User: The target is a PqqD family protein from an unclassified Brevibacterium.

Target sequence: MPRKKDSSPKVHVVDTEYGQVLLNEADGAYLHLNATAALIKSRLDAGDDTDAIVRALVDEYDVDADTARRDVEAFCRALDEKGLR

Starting antibody Fv, each chain numbered sequentially: VH: EVQLQESGPSLVKPSQTLSLTCSVTGDSNGGQRHSWIRKFPGNKLEYMGYINNDGYKTYHPSLKSRISITRDTSKNQYYLQLNSVTTEDTATYYCARRGLRYWGQGTSVTVSS VL: DIVLTQSPATLSVTPGDSVSLSCRASQSLGDFLHWYQQKSHESPRLLIKYANERMSGIPSRFSGSGSGTDFTLSINSVETEDFGMYFCQQRVTEPLTFGGGTKLEIK

In silico complex, binder last:
Amino acid sequence: MPRKKDSSPKVHVVDTEYGQVLLNEADGAYLHLNATAALIKSRLDAGDDTDAIVRALVDEYDVDADTARRDVEAFCRALDEKGLR
Amino acid sequence: EVQLQESGPSLVKPSQTLSLTCSVTGDSNGGQRHSWIRKFPGNKLEYMGYINNDGYKTYHPSLKSRISITRDTSKNQYYLQLNSVTTEDTATYYCARRGLRYWGQGTSVTVSS
Amino acid sequence: DIVLTQSPATLSVTPGDSVSLSCRASQSLGDFLHWYQQKSHESPRLLIKYANERMSGIPSRFSGSGSGTDFTLSINSVETEDFGMYFCQQRVTEPLTFGGGTKLEIK
Repeated sequence: MPRKKDSSPKVHVVDTEYGQVLLNEADGAYLHLNATAALIKSRLDAGDDTDAIVRALVDEYDVDADTARRDVEAFCRALDEKGLR
Repeated sequence: EVQLQESGPSLVKPSQTLSLTCSVTGDSNGGQRHSWIRKFPGNKLEYMGYINNDGYKTYHPSLKSRISITRDTSKNQYYLQLNSVTTEDTATYYCARRGLRYWGQGTSVTVSS
Repeated sequence: DIVLTQSPATLSVTPGDSVSLSCRASQSLGDFLHWYQQKSHESPRLLIKYANERMSGIPSRFSGSGSGTDFTLSINSVETEDFGMYFCQQRVTEPLTFGGGTKLEIK
């Protein structure tokens, strides 16, 4: 069951002409989002689970499911490591 | 309305390079994987490879030594180059995009002396 | 590579018959199996995605079922416009592969 405690970090989303940047307010950690990562982030924010996000990637980007799953998992790991969620 | 159209020679001699162009209208370049597929005599389909919007490419392992997929984003055109062709490369060549929901009409290529 | 075996290779039927086309995978696909139709002198058309999700505009007489390694495309009451080639495709891992096809032809 995916629940977050109230101690979640405060994260800013900054739109730039080259894409989105996620910024952790507390320590300045950041992550620059390409188009694929932005789609994953949008779906995570909407509450989609990994399987739903994988299907969305396969639909939109012609990617195979194994690659899509690796990308979703790597992105989620990067968010955790940088305190961006 | 998304439209894809393949163009190029219909006859190529063995050992030459096959070069095809896919022209896309009605769809943007952003966030899209552009794929090449071919259908052999006998109705077998082969997914040849793709290029995505950021230039990342993947090729079928059996072709990777002689295939090149490239693009010109200013023209919304995608290119297939297949080197050192043999008669076994005779096929109808298709380009496709958006999860293979949109296909070009196909172009028939014969490799013969 | 994941091998997809389609059977039968050819299926001869009269319009009005109901038919089933088989696709068997060499390893589990979950439900990442798509079905395509290709009529004579046309490009392939995506019919069913994810084993059972019919694409918009595809008649309800087409349906897909199965998961894992065994998949079926069913056509209830074949119409004359349905004759042509049918291919399955796996979308689990690269290289993406197609089955060898089933030809649906008039008896």

All structures and binding effects here are computed, not measured.

The first step puts asparagine in place of VH Ser35 and glutamate in place of VH Gly99. Both old residues graze target Asp62, and the glycine also Val58 and Asp59. Is this likely to hurt the interaction?

Model: Yes, it is predicted to hurt, and no reliable pose emerges. Glutamate may be repelled by the target's aspartates, but either swap could be responsible.

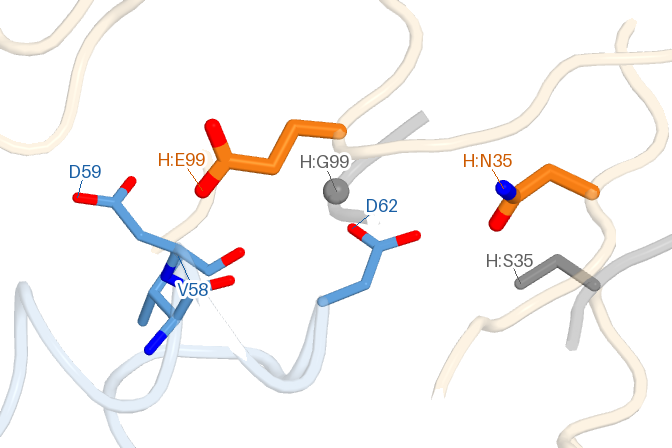
VH Ser35 to asparagine and Gly99 to glutamate near Val58, Asp59 and Asp62, with old side chains gray, new ones orange and target residues blue. These views use one predicted model apiece and draw its polar contacts as dashes; the text follows the consensus of the predictions, so the two can differ.

User: VL Lys49, in the framework, forms a salt bridge with target Asp59. What happens to binding with histidine in its place?

Model: Predicted binding goes down, and the pose becomes uncertain. Shorter and mostly neutral, histidine probably cannot maintain the bridge.

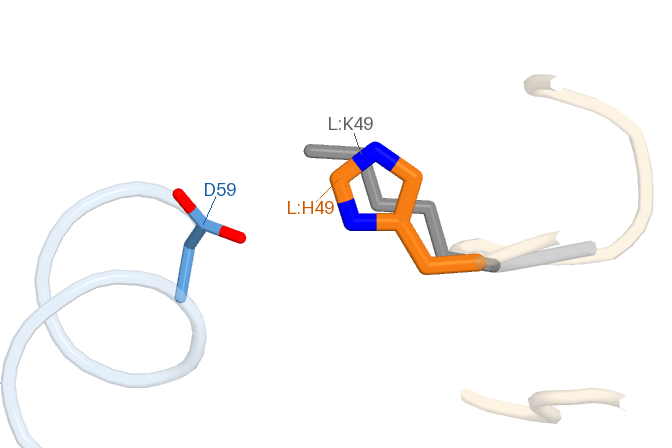
VH and VL's target Asp59 beside the swap of VL Lys49 to histidine.

User: I'm considering ordering lysine in place of VH Gly99, the light contact with target Val58, Asp59 and Asp62. Is that better or worse than the best design so far?

Model: Worse; binding is expected to drop, with no dependable pose. A positive charge should suit these acids, so the trouble may be lack of room.

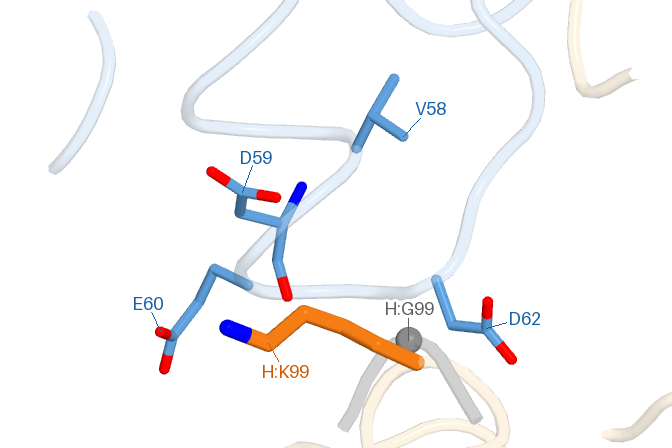
VH Gly99 to lysine, with target Val58, Asp59, Glu60 and Asp62.

User: Estimate the effect of threonine in place of VL Lys49, the partner of target Asp59.

Model: It likely impairs binding, and the prediction settles on no clear pose. Threonine lacks both the reach and the charge for that salt bridge.

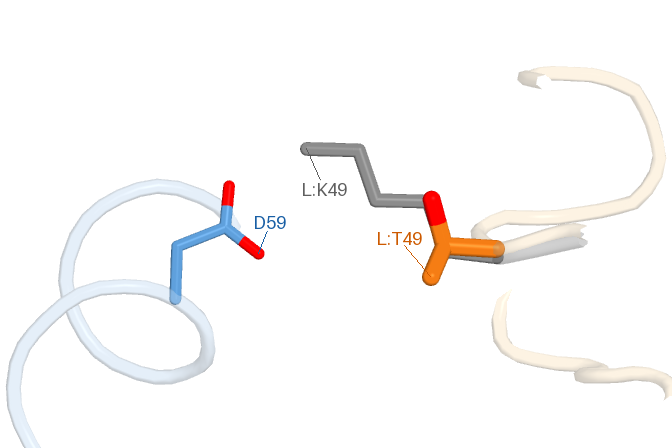
VL Lys49 to threonine, with target Asp59.

User: Does tryptophan in place of VH Gly99, which brushes target Val58, Asp59 and Asp62, lose affinity?

Model: Yes, predicted affinity is lost, again without a trustworthy pose. This CDR-H3 position may need glycine's smallness or backbone flexibility.

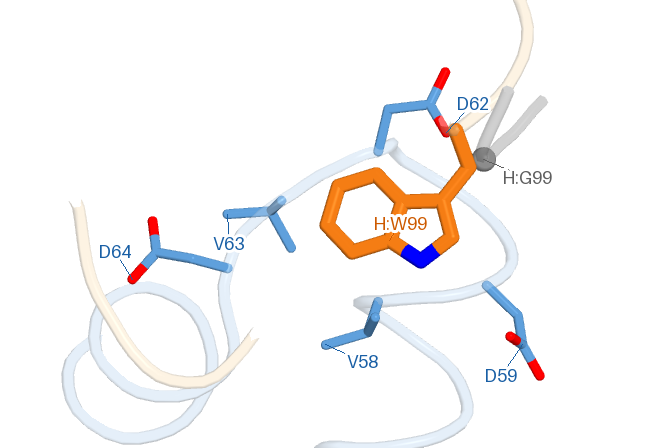
VH Gly99 to tryptophan, with target Val58, Asp59, Asp62, Val63 and Asp64.

User: VH Arg98 bridges to target Glu60, and VH Leu100 grazes Asp62. Would phenylalanine and isoleucine in their respective places hurt?

Model: No, the predicted interaction stays about the same. The ring rests against Glu60, isoleucine still grazes Asp62, and VL Arg91 loses its hydrogen bond to the target's Val58 backbone. Packing may offset the missing salt bridge, but the starting design stays.

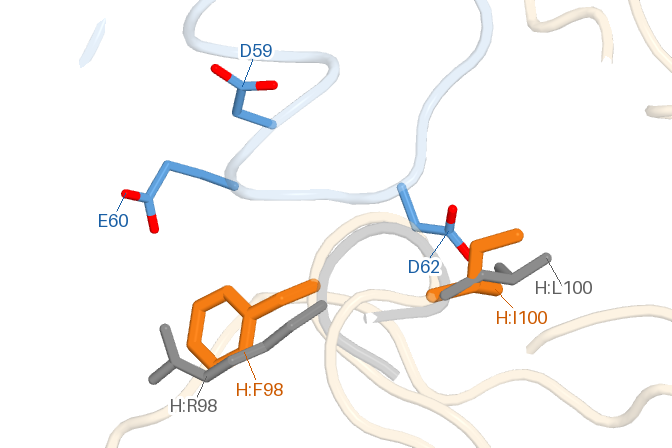
VH Arg98 to phenylalanine and Leu100 to isoleucine, with target Asp59, Glu60 and Asp62.

User: VL Phe32 packs against target Val54, Val58 and Ala65. What happens with isoleucine in its place?

Model: Predicted binding stays put, so the swap is not kept. Isoleucine only skims Val58 and Ala65, while VL Tyr50 trades its packing and side-chain bond with target Asp59 for a bond to that residue's backbone. The ring's packing seems dispensable.

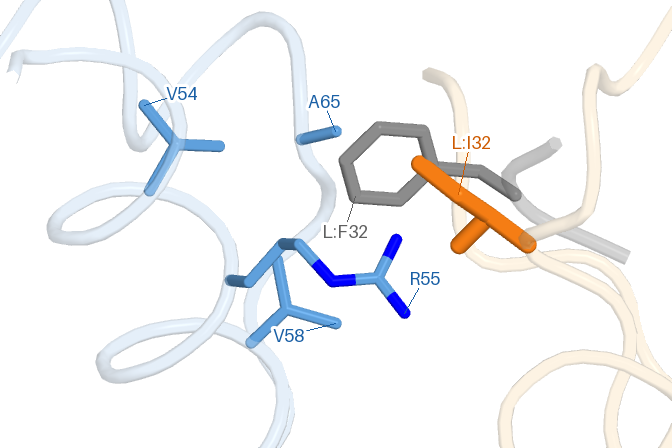
VL Phe32 to isoleucine, with target Val54, Arg55, Val58 and Ala65.

User: VH Gly31 makes slight contact with target Tyr61. If I order leucine in its place, is that better or worse?

Model: Better; predicted binding improves, making this the best design so far. Leucine reaches from CDR-H1 to target Ala35, and the VH Leu100 backbone gains a hydrogen bond to Asp62. The added nonpolar contact plausibly helps.

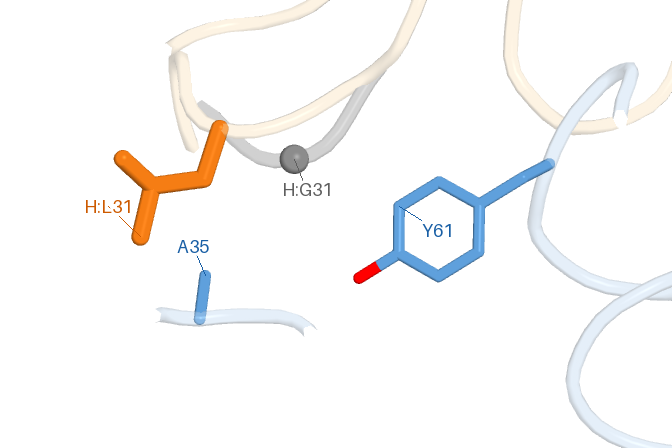
VH Gly31 to leucine, with target Ala35 and Tyr61.

User: The VH Gly99 backbone now bonds to target Asp62, while VL Glu94 lies against the like-charged Asp64. Estimate the effect of serine in place of Gly99 with leucine in place of Glu94.

Model: Together they are predicted to impair binding. Serine bonds to the target's Val58 backbone, leucine packs on Asp64, and VL Arg91 gains a salt bridge with Asp62. But VH Leu31 leaves Ala35, VH Leu100 loses its bond to Asp62, and VH Arg101 its bond to the Asp59 backbone. A disturbed CDR-H3 may outweigh any relief of repulsion, though neither swap is isolated.

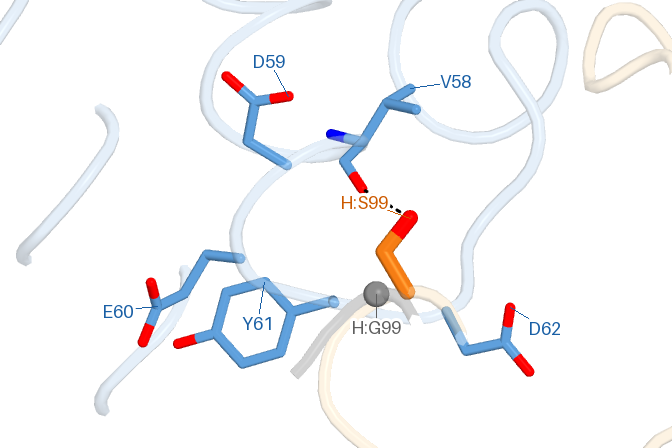
VH Gly99 to serine, with target Val58, Asp59, Glu60, Tyr61 and Asp62.

User: VL Lys49 packs and pairs with target Asp59, and VL Leu96 rests on Asp64. Does arginine in place of Lys49 with tyrosine in place of Leu96 lose affinity?

Model: Yes, the predicted loss is large, and no credible pose remains. Arginine keeps the charge, so its shape or tyrosine's bulk, or both, may be at fault.

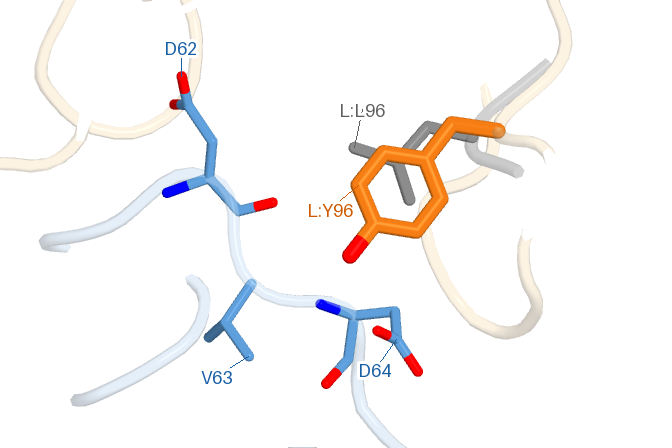
VL Leu96 to tyrosine, laid onto the earlier design's pose, with target Asp62, Val63 and Asp64.

User: VH Arg101 bridges to target Glu60 and bonds to the Asp59 backbone; VL Phe32 contacts Val54, Arg55, Val58 and Ala65. Would histidine in place of Arg101 with valine in place of Phe32 hurt?

Model: Yes, predicted binding falls sharply, leaving the pose unresolved. Since isoleucine is tolerated at VL position 32, losing the arginine's charge and reach is the likelier cause.

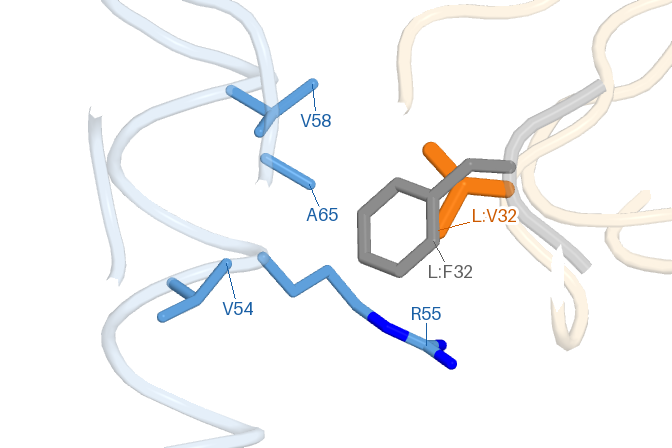
VL Phe32 to valine, with target Val54, Arg55, Val58 and Ala65.

User: VH Asn53, in CDR-H2, has no steady contact with the target. What happens with glutamate in its place?

Model: Predicted binding goes up, and this becomes the best design so far. Glutamate packs against target Asn34 and hydrogen-bonds to Thr36's side chain and backbone. VH Asp54 gains a bond to Asn34, VH Ser35 packs on Asp62, and VL Arg91 bonds to the Val63 backbone, though VH Arg101 releases the Asp59 backbone. The longer side chain probably reaches hydrogen-bond donors at the start of a target helix, a favorable spot for negative charge.

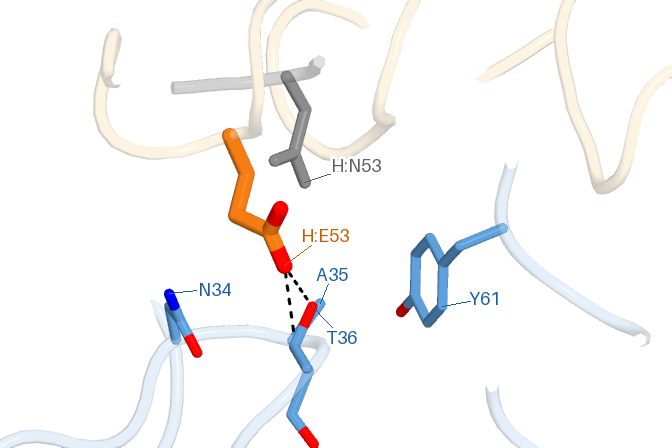
VH Asn53 to glutamate, with target Asn34, Ala35, Thr36 and Tyr61.

User: VH Leu31 now only brushes target Ala35, and VL Val92 bonds backbone to backbone with Asp66. Would ordering glycine in place of Leu31 with leucine in place of Val92 be better or worse?

Model: Better; binding is expected to improve, and both swaps carry forward. Glycine grazes Ala35 and Tyr61, while the VL Leu92 backbone bonds to both Ala65 and Asp66. VH Gln32 gains a bond to Glu60 and VH Arg101 regains the Asp59 backbone, although VL Phe32 leaves Val58 and VL Glu53 loses its bridge to Arg55. The loops may sit better, but neither swap can be credited alone.

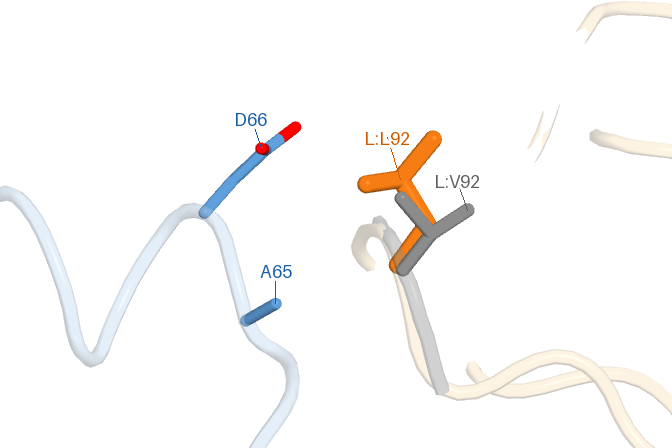
VL Val92 to leucine, with target Ala65 and Asp66.

User: VL Phe32 now packs only on target Ala65. Estimate the effect of valine in its place, alone.

Model: It is predicted to maintain binding, and is not kept. Valine just skims Ala65. VL Tyr50 loses its hold on target Asp59, while VH Arg33 and Ser35 add contacts with Asp62 and VL Glu53 recovers its bridge to Arg55. This supports suspecting the VH Arg101 swap in the earlier pair, though the background differs.

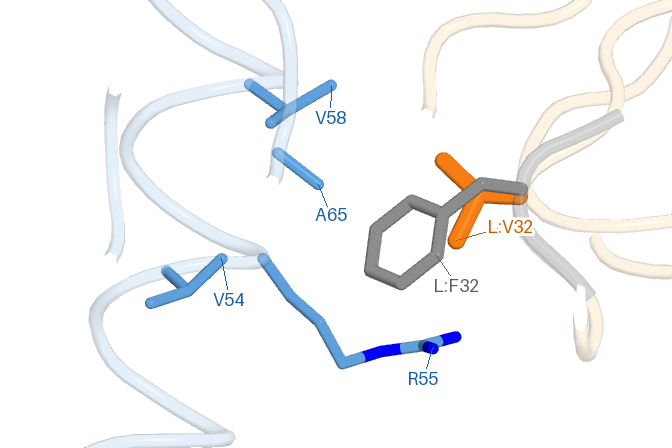
VL Phe32 to valine, with target Val54, Arg55, Val58 and Ala65.

User: VH Tyr50 lightly touches target Asp62 and Val63. Does serine in its place lose affinity?

Model: Yes, predicted affinity drops. Serine only grazes Asp62, and VH Arg33 shifts its packing from target Tyr61 to Asp62. The tyrosine may help by holding that arginine in position.

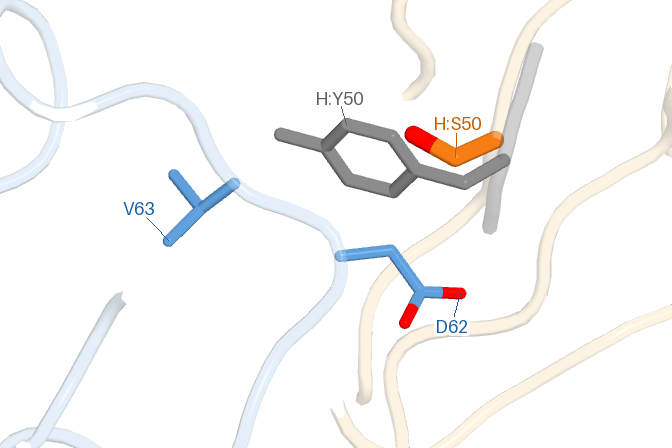
VH Tyr50 to serine, with target Asp62 and Val63.

User: Which design is best overall, and what does this target want?

Model: The best has glutamate in place of VH Asn53 and leucine in place of VL Val92, with VH Gly31 restored. It is predicted to bind far better than the start, with a confident interface.

Final sequence: VH: EVQLQESGPSLVKPSQTLSLTCSVTGDSNGGQRHSWIRKFPGNKLEYMGYINEDGYKTYHPSLKSRISITRDTSKNQYYLQLNSVTTEDTATYYCARRGLRYWGQGTSVTVSS VL: DIVLTQSPATLSVTPGDSVSLSCRASQSLGDFLHWYQQKSHESPRLLIKYANERMSGIPSRFSGSGSGTDFTLSINSVETEDFGMYFCQQRLTEPLTFGGGTKLEIK

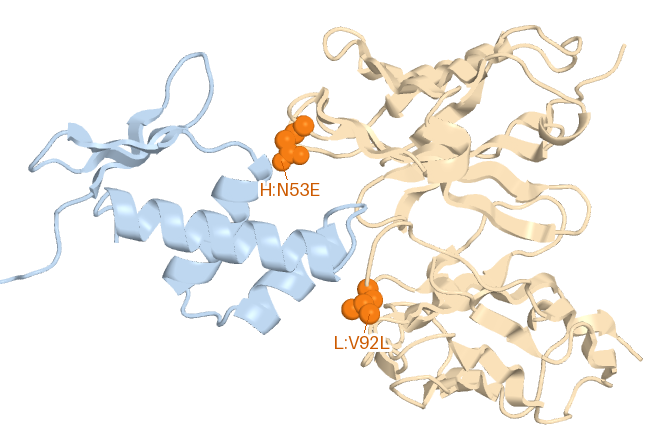
The final complex, target pale blue and binder pale orange, with side chains that differ from the start as orange spheres.

The predictions favor long, positive side chains facing the target's acidic helix end: VL Lys49 at Asp59 and VH Arg101 at Glu60. They favor glycine at VH position 99, where the CDR-H3 backbone bonds to target Asp62, and glutamate at VH position 53 to reach Asn34 and Thr36. The bulk of VH Tyr50 seems to support VH Arg33 against target Tyr61.

In the model, VL Tyr50 lies along target Arg55, Val58 and Asp59, VL Asp31 pairs with Arg55, and the backbones of VL Arg91 and Leu92 hold Ala65 and Asp66. Smaller nonpolar residues are tolerated at VL position 32, as is phenylalanine at VH position 98 alongside isoleucine at 100.

The predictions argue against adding a side chain at VH Gly99, shortening or neutralizing VL Lys49, and shrinking VH Tyr50. Less certainly, since they appear only in paired swaps, they disfavor histidine at VH Arg101 and tyrosine at VL Leu96.